# A helical minibinder against an IclR domain protein

The binder covered a largely hydrophobic surface on an IclR helix-turn-helix domain-containing protein from Oxalobacteraceae, formed by helices and loops from both ends of the sequence shown. All structures and binding outcomes here were computed, and none was measured.

Target: MGTVEDYIFGSSGLHDRFFATTEILAKLVSSAPRSVSITQLEEATGRPAKELSKLCASLTRASLLRPDPQAPGRWLLTCEASMVTLEDVFRCVLAEHQGRSKSASKHPAERVPNDVDLLMMQAMIAINQSVFKHLRQFSLDRLKISAAGMFPTPRHTMQGAFAERAFDVAFT

Starting binder: NPVKKYFRKFAKFMLFLFRLFFKLSKNSSSGSNSDLAREFAEFFRDLFRKFLELLRKLRKLRKN

Here is the predicted structure of the unmutated complex.
């Protein structure tokens, strides 16, 4: 297990890769047992085909996906959606992220840790444990898109951006 | 300041989780929406509680 920063407080790139991966997996879960093409993933996610191809390749290396033997260029889940959790997905994405930017992220201690450093470490360990505890409770079968299609879901992008802006102001 | 760095990262992670929750609630069947919302509320509350405890402890150290 790497540093706490490498797990839950990783770069924006790590979080975006995890989110993109959940979007890919949601499409695969909803389409099962039918395989899914890059074009279908583009339509479902709105992401560029190059990005999606790279993610599918990394998910195949992690054994979460497999290519459809009957249809080249299409992907399938490797196992039942109910047997894979968001913790499993996060660990796959984290391992790939560390492999791409593998550096001495476990840097030698430059100085003796003080009381603040120790409190930060303890808190980050506890937060990290809590994140994984909750992620392991969400299996992939919960990503299935409802066929009932009901009310339009309220847009929350404005609130999300507003909350981050307000948070930044409070701490600058 | 390492405390401000961690707080900013935590805030970004919380916003990421909110986006994830929104996605999952949009995808779920009607029968499971209340359970999903409750589980995410507990998730957010648990994380927020732990973060606030860190801030409380840090404030005590800085008030020497």
């Amino acid at each position: 297990m790497g540093t706490v920063e490498d797990y839950i407080f990783g770069s924006s790139g790590l979080h975006d890769r995890f989110f993109a991966t959940t979007e890919i997996l949601a499409k695969l879960v909803s389409s099962a047992p039918r395989s899914v093409s890059i074009t279908q993933l583009e339509e479902a996610t709105g992401r560029p085909a190059k990005e999606l191809s790279k993610l599918c390749a990394s998910l195949t290396r992690a054994s979460l996906l497999r290519p459809d033997p009957q249809a080249p260029g299409r992907w399938l889940l490797t196992c039942e959606a109910s047997m894979v959790t968001l913790e499993d997905v996060f660990r796959c994405v984290l391992a790939e992220h560390q492999g791409r930017s593998k550096s001495a992220s476990k840097h030698p201690a430059e100085r003796v840790p003080n009381d603040v450093d120790l409190l930060m470490m303890q808190a980050m360990i506890a937060i990290n444990q809590s994140v994984f505890k909750h992620l392991r409770q969400f299996s992939l079968d919960r990503l299935k898109i409802s066929a009932a299609g009901m009310f339009p879901t309220p847009r929350h992008t404005m609130q999300g951006a507003f909350a981050e802006r307000a948070f930044d102001v409070a701490f600058t | 300041n390492p405390v401000k760095k961690y707080f900013r990262k935590f805030a970004k992670f919380m916003l990421f989780l909110f986006r994830l929750f929104f996605k999952l609630s949009k995808n779920s069947s009607s029968g499971s929406n209340s359970d999903l919302a409750r589980e995410f509320a507990e998730f957010f509350r648990d994380l927020f509680r732990k973060f606030l405890e860190l801030l409380r402890k840090l404030r005590k150290l800085r008030k020497n």

The 64-residue binder laid its first helix across target F9, H15 and F19, and its second along the stretch from target D115 to R142. Each variant was compared with the template, the best design up to that point.

## The middle of the interface

In D46Q+F51L, binder D46 had hydrogen-bonded to target H134, while F51 had no steady partner. Predicted affinity fell. Q46 made no lasting contact, L51 only grazed target I127, and the binder shifted. The lost hydrogen bond may have contributed.

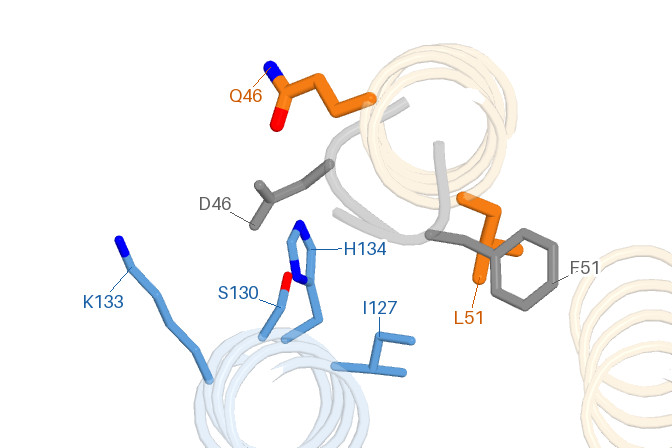
D46Q+F51L near target I127, S130 and H134, with old side chains gray, new ones orange and target residues blue. The close-ups each come from a single predicted structure, whose polar contacts are dashed; the text counts only contacts that most of the models share.

F7L+L47Q changed F7, which had no stable target contact, and L47, which rested against target V131. Predicted affinity dropped, and no reliable pose emerged. A polar amide probably suited this hydrophobic spot poorly, though F7L was not tested separately.

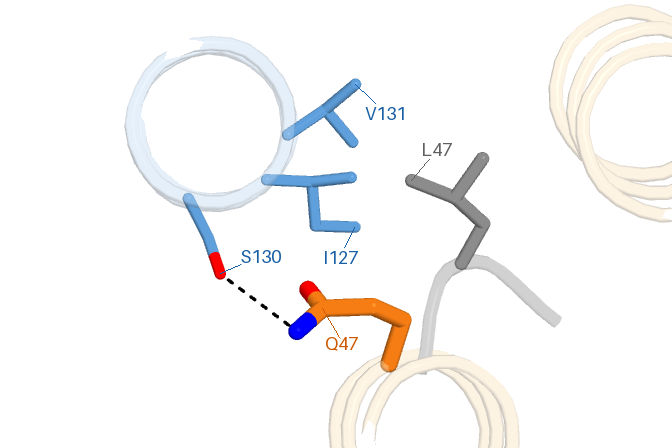
L47Q beside target I127, S130 and V131.

## Helix 1 and the target's N-terminal region

F10M+L20W replaced a ring lying against target F9 and I127 and a leucine brushing target F18, F19, T22 and L86. The variant lost predicted affinity. In a shifted pose, W20 engaged those neighbours more fully and hydrogen-bonded to T22, but M10 kept only I127. The added bulk apparently could not compensate.

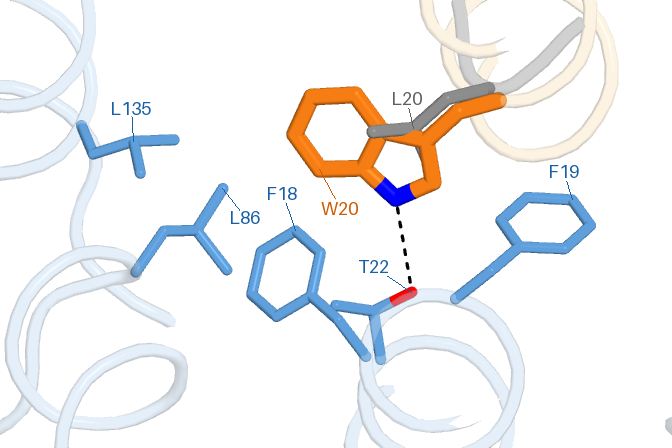
L20W among target F18, F19, T22 and L86, with the old binder superposed on the new pose.

K9D reversed the charge of a binder residue touching target F9. Predicted affinity rose, and this became the template. D9 touched target F9 and G10, while binder L20 settled against target F18 and L86. No salt bridge appeared, so the shorter side chain may simply have fitted this loop better.

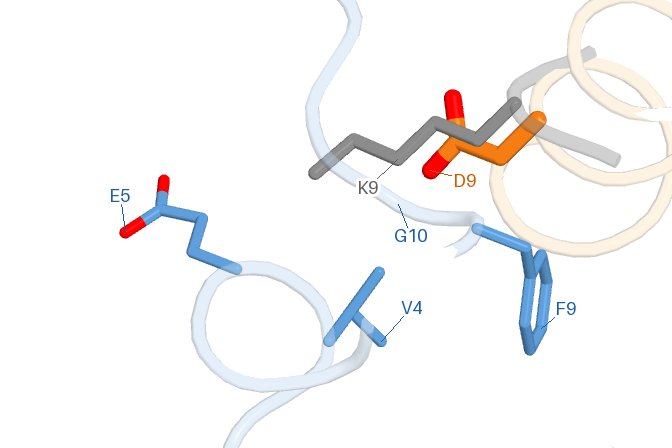
K9D beside target F9 and G10.

D9Q+L54M lengthened that aspartate and replaced a leucine contacting target L119, M120 and A123. The result was a fall in predicted affinity. The pose moved, Q9 lost target G10 and M54 lost L119. Either longer side chain could have been responsible.

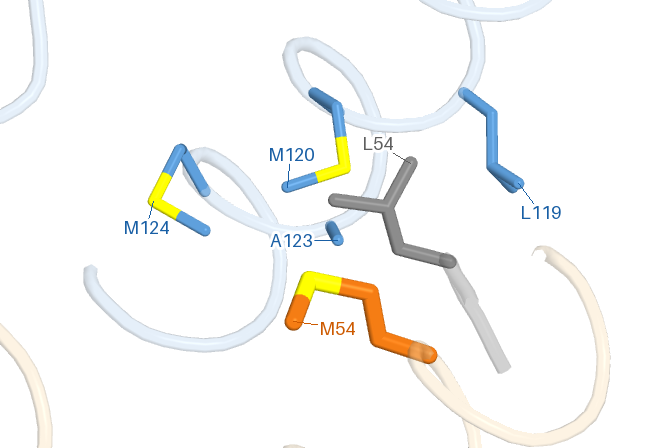
L54M near target L119, M120 and A123.

## Around target H134 and the interface rim

F43L removed a ring resting on target V131 and H134. Predicted affinity declined. L43 kept both partners, but binder L20 lost target L86, and a hydrogen bond to target S130 passed from binder D46 to K50. These modest changes did not clearly explain the decline.

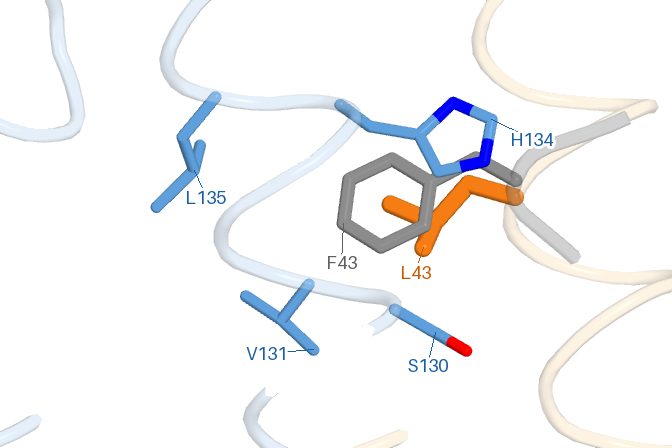
F43L against target V131 and H134.

Next came Y6F+N27H+S29D+D46E. Y6 had touched target F9, M120 and M124; N27 had engaged the L143–S146 segment; S29 had grazed S146; and D46 had hydrogen-bonded to S130 and H134. Predicted affinity held roughly steady, and the template stayed. E46 added a salt bridge to target K133, while H27 reached A26 but lacked the asparagine's hydrogen bonds. Gains and losses may have cancelled.

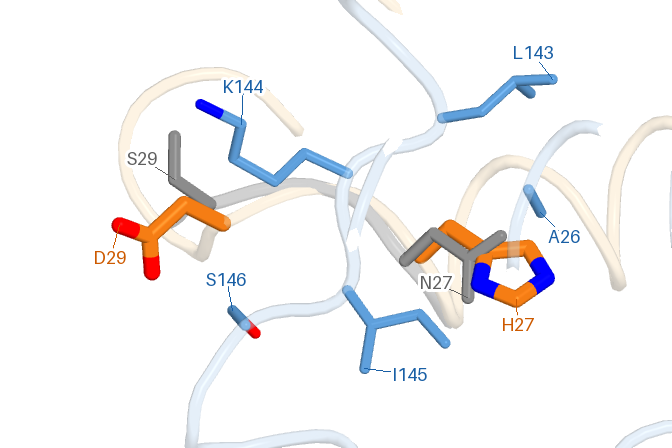
N27H and S29D near target A26 and L143–S146, with the old binder superposed on the new pose.

## The hydrophobic face of helix 1

F10M alone altered the residue bridging target F9 and I127. Predicted affinity fell sharply. M10 retained only F9, the binder shifted, and its F40 left target F138. A flexible methionine probably could not brace the two parts of the site as the ring had.

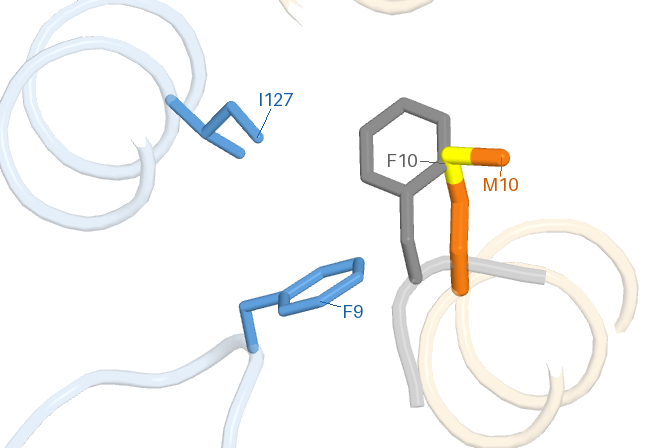
F10M between target F9 and I127.

In K23L+L54T, the lysine had lain against target F19, and the leucine against L119, M120 and A123. Predicted affinity climbed, and both substitutions were carried forward. L23 spread over target F19, T22 and E23, while T54 touched just A123 and binder L58 reached M120. Better nonpolar coverage near F19 was a plausible cause, though the pair was never separated.

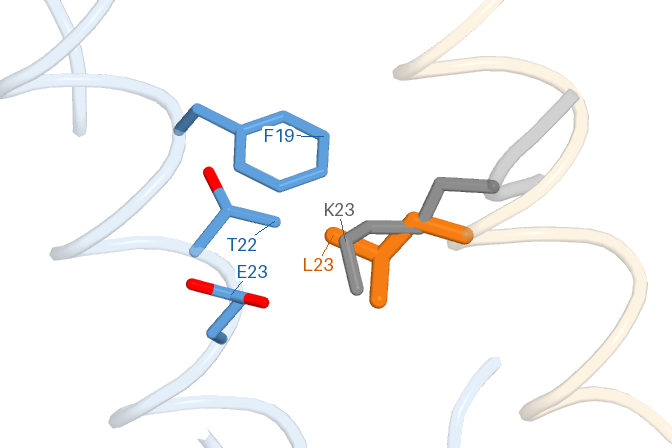
K23L against target F19, T22 and E23.

F10Y+L20P changed the ring between target F9 and I127 and the leucine on target F18. Predicted affinity went down. Y10 kept its partners and added target F162, but P20 made no steady contact, and binder R19 and L23 lost target F19 as the pose moved. Proline, which lacks a backbone amide hydrogen, likely distorted the helix.

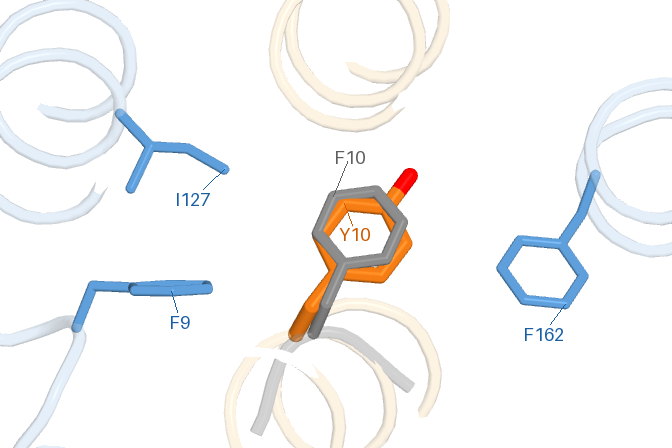
F10Y near target F9, I127 and F162, with the old binder superposed on the new pose.

## Contacts spread over both helices

L20I+F22Y+D46E+L58V altered residues touching, respectively, target F18, A163, S130 with H134, and L119 with M120. The fall in predicted affinity was large. I20 added target F19 and E46 again paired with K133, but Y22 lost A163 and V58 lost M120. Lost packing, or the β-branched residues' poorer fit to a helix, may have outweighed the gains.

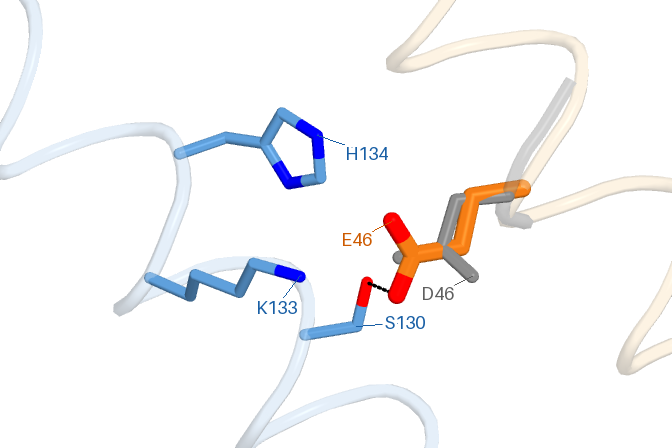
D46E beside target S130, K133 and H134.

N27H was then tried alone, at a residue touching target L143. Predicted affinity was essentially unchanged, and N27 remained. The histidine kept L143 and added target A26, suggesting that extra contact at this edge counted for little.

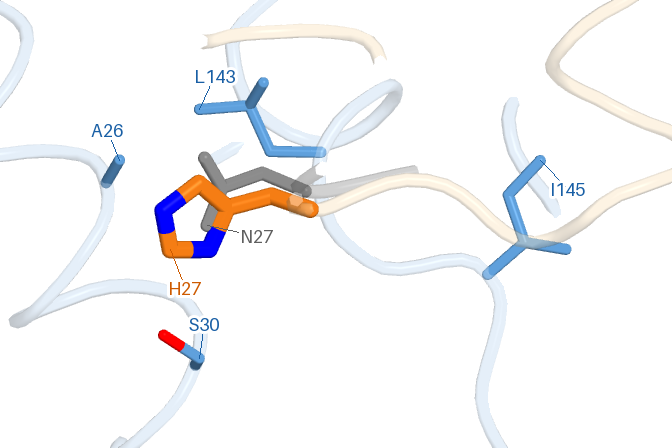
N27H near target A26, L143 and I145.

In Y6F+S34A+F43L+K50I, Y6 had contacted target F9, M120, A123, M124 and I127, and S34 had no steady partner. F43 had rested on target V131 and H134, and K50 on A126, I127 and S130. Predicted affinity rose, making this the template.

F6 kept all its partners except M124, A34 stayed clear of the target, L43 kept its neighbours, and I50 covered A126 and I127. Binder F13 also reached target I127. Removing a hydroxyl and a charge around this nonpolar patch plausibly helped, but no single substitution could be credited. F43L had lowered predicted affinity alone, so it was either offset or better suited to this setting.

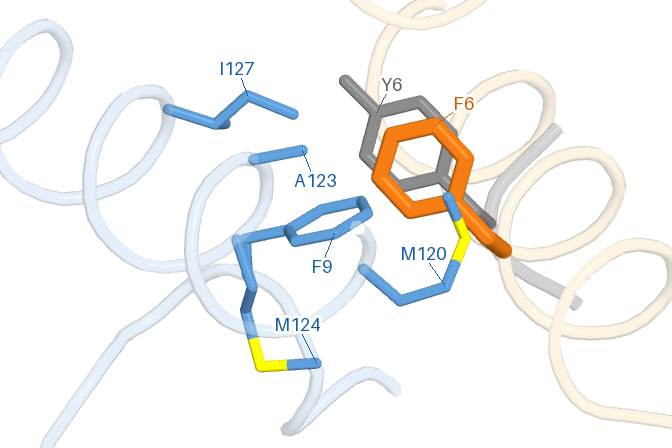
Y6F among target F9, M120, A123, M124 and I127.

## The target's F9 loop and neighbouring helices

D9N neutralized the aspartate beside target F9. Predicted affinity barely moved, so D9 was retained. N9 kept the same contact, implying that small size and polarity mattered more here than negative charge.

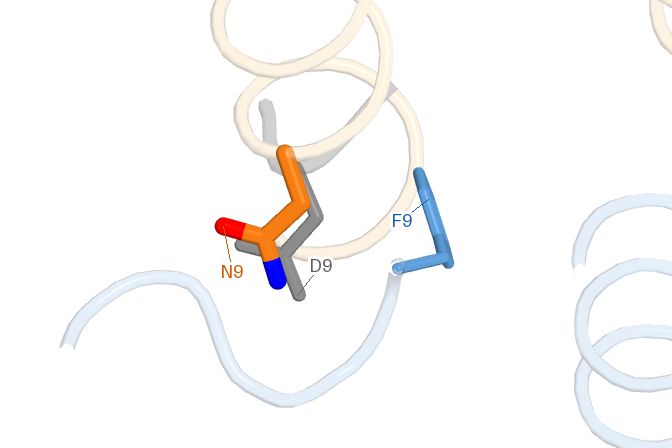
D9N beside target F9.

L47A+L58A trimmed one leucine lying on target I127 and V131 and another on L119 and M120. Predicted affinity fell. A47 only skimmed I127, and A58 scarcely reached its former partners. A new salt bridge between binder R19 and target D16 apparently could not replace the lost hydrophobic packing.

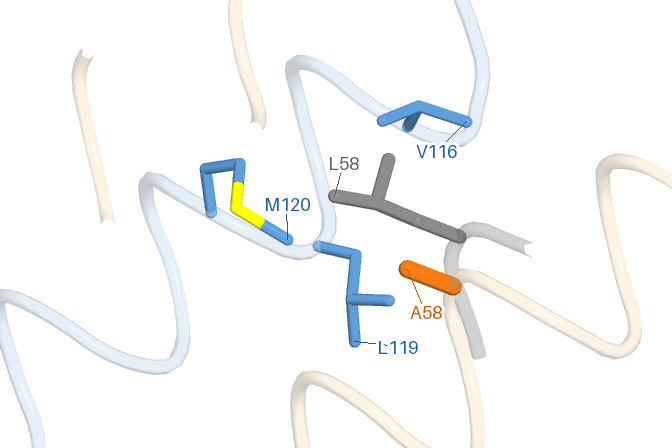
L58A near target V116, L119 and M120.

D9F put an aromatic ring in place of the aspartate touching target F9. Predicted affinity dropped steeply. The new ring contacted target F9 and M124, but binder F6 and F10 both lost target F9, and binder F13 lost H15. The bulky residue seemed to displace its neighbours from more useful contacts.

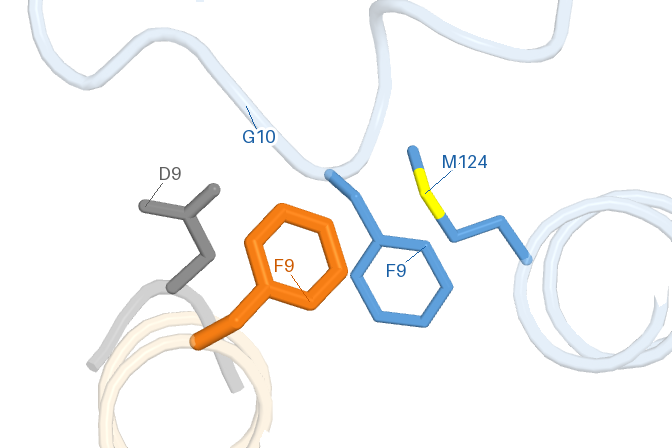
D9F near target F9, G10 and M124.

F16A removed a ring lying against target H15 and F18. Predicted affinity decreased. The binder shifted, bringing A16 to target F19, while binder F13 lost target I127 and L20 lost F18. The ring had probably helped hold helix 1 in register.

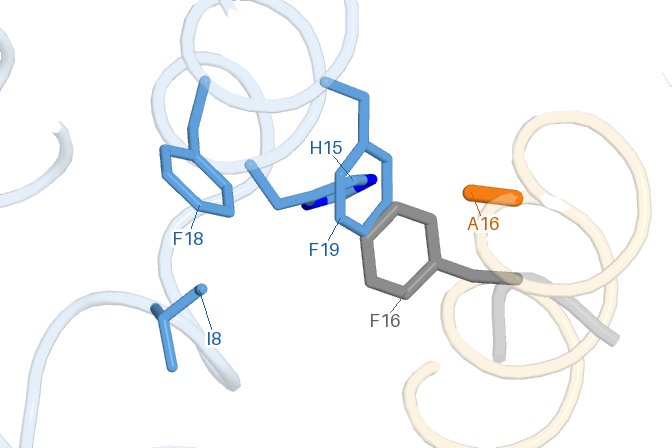
F16A near target H15, F18 and F19.

## What the target wants from a binder

The best design carried Y6F+K9D+K23L+S34A+F43L+K50I+L54T. Its modelled interface was confident, and its predicted affinity was far above that of the starting binder.

Final binder: NPVKKFFRDFAKFMLFLFRLFFLLSKNSSSGSNADLAREFAELFRDLFRIFLETLRKLRKLRKN

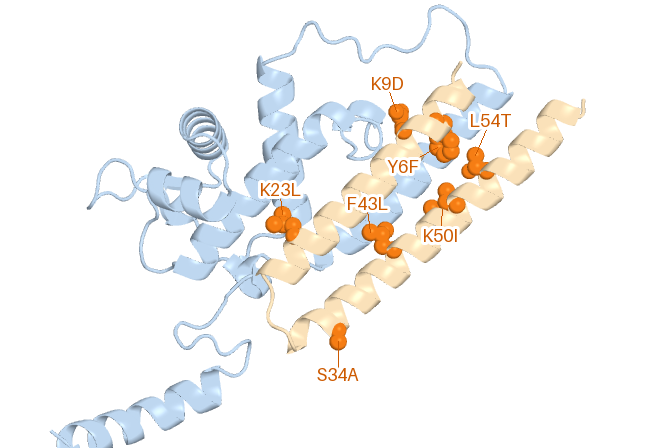
The final complex, with the target pale blue, the binder pale orange and side chains that differ from the start as orange spheres.

The predictions favored an aromatic face on helix 1, with F10 bridging target F9 and I127, and F16 covering H15 and F18. Binder F6 and F13 extended that face, although F13 was never varied. Position 9 called for a small polar residue, aspartate or asparagine.

Aliphatic residues suited the rest, on evidence from combined substitutions: L20 and L23 near target F18 and F19, L47 and I50 around I127, and L58 against L119 and M120. Threonine was accommodated at binder position 54, opposite target A123.

The predictions argued against bulk at position 9, methionine at 10 and alanine at 16, and less directly against proline at 20, a polar residue at 47, or shortening 47 and 58. Added salt bridges never accompanied a rise in predicted affinity; this surface appeared chiefly to reward well-fitted hydrophobic packing.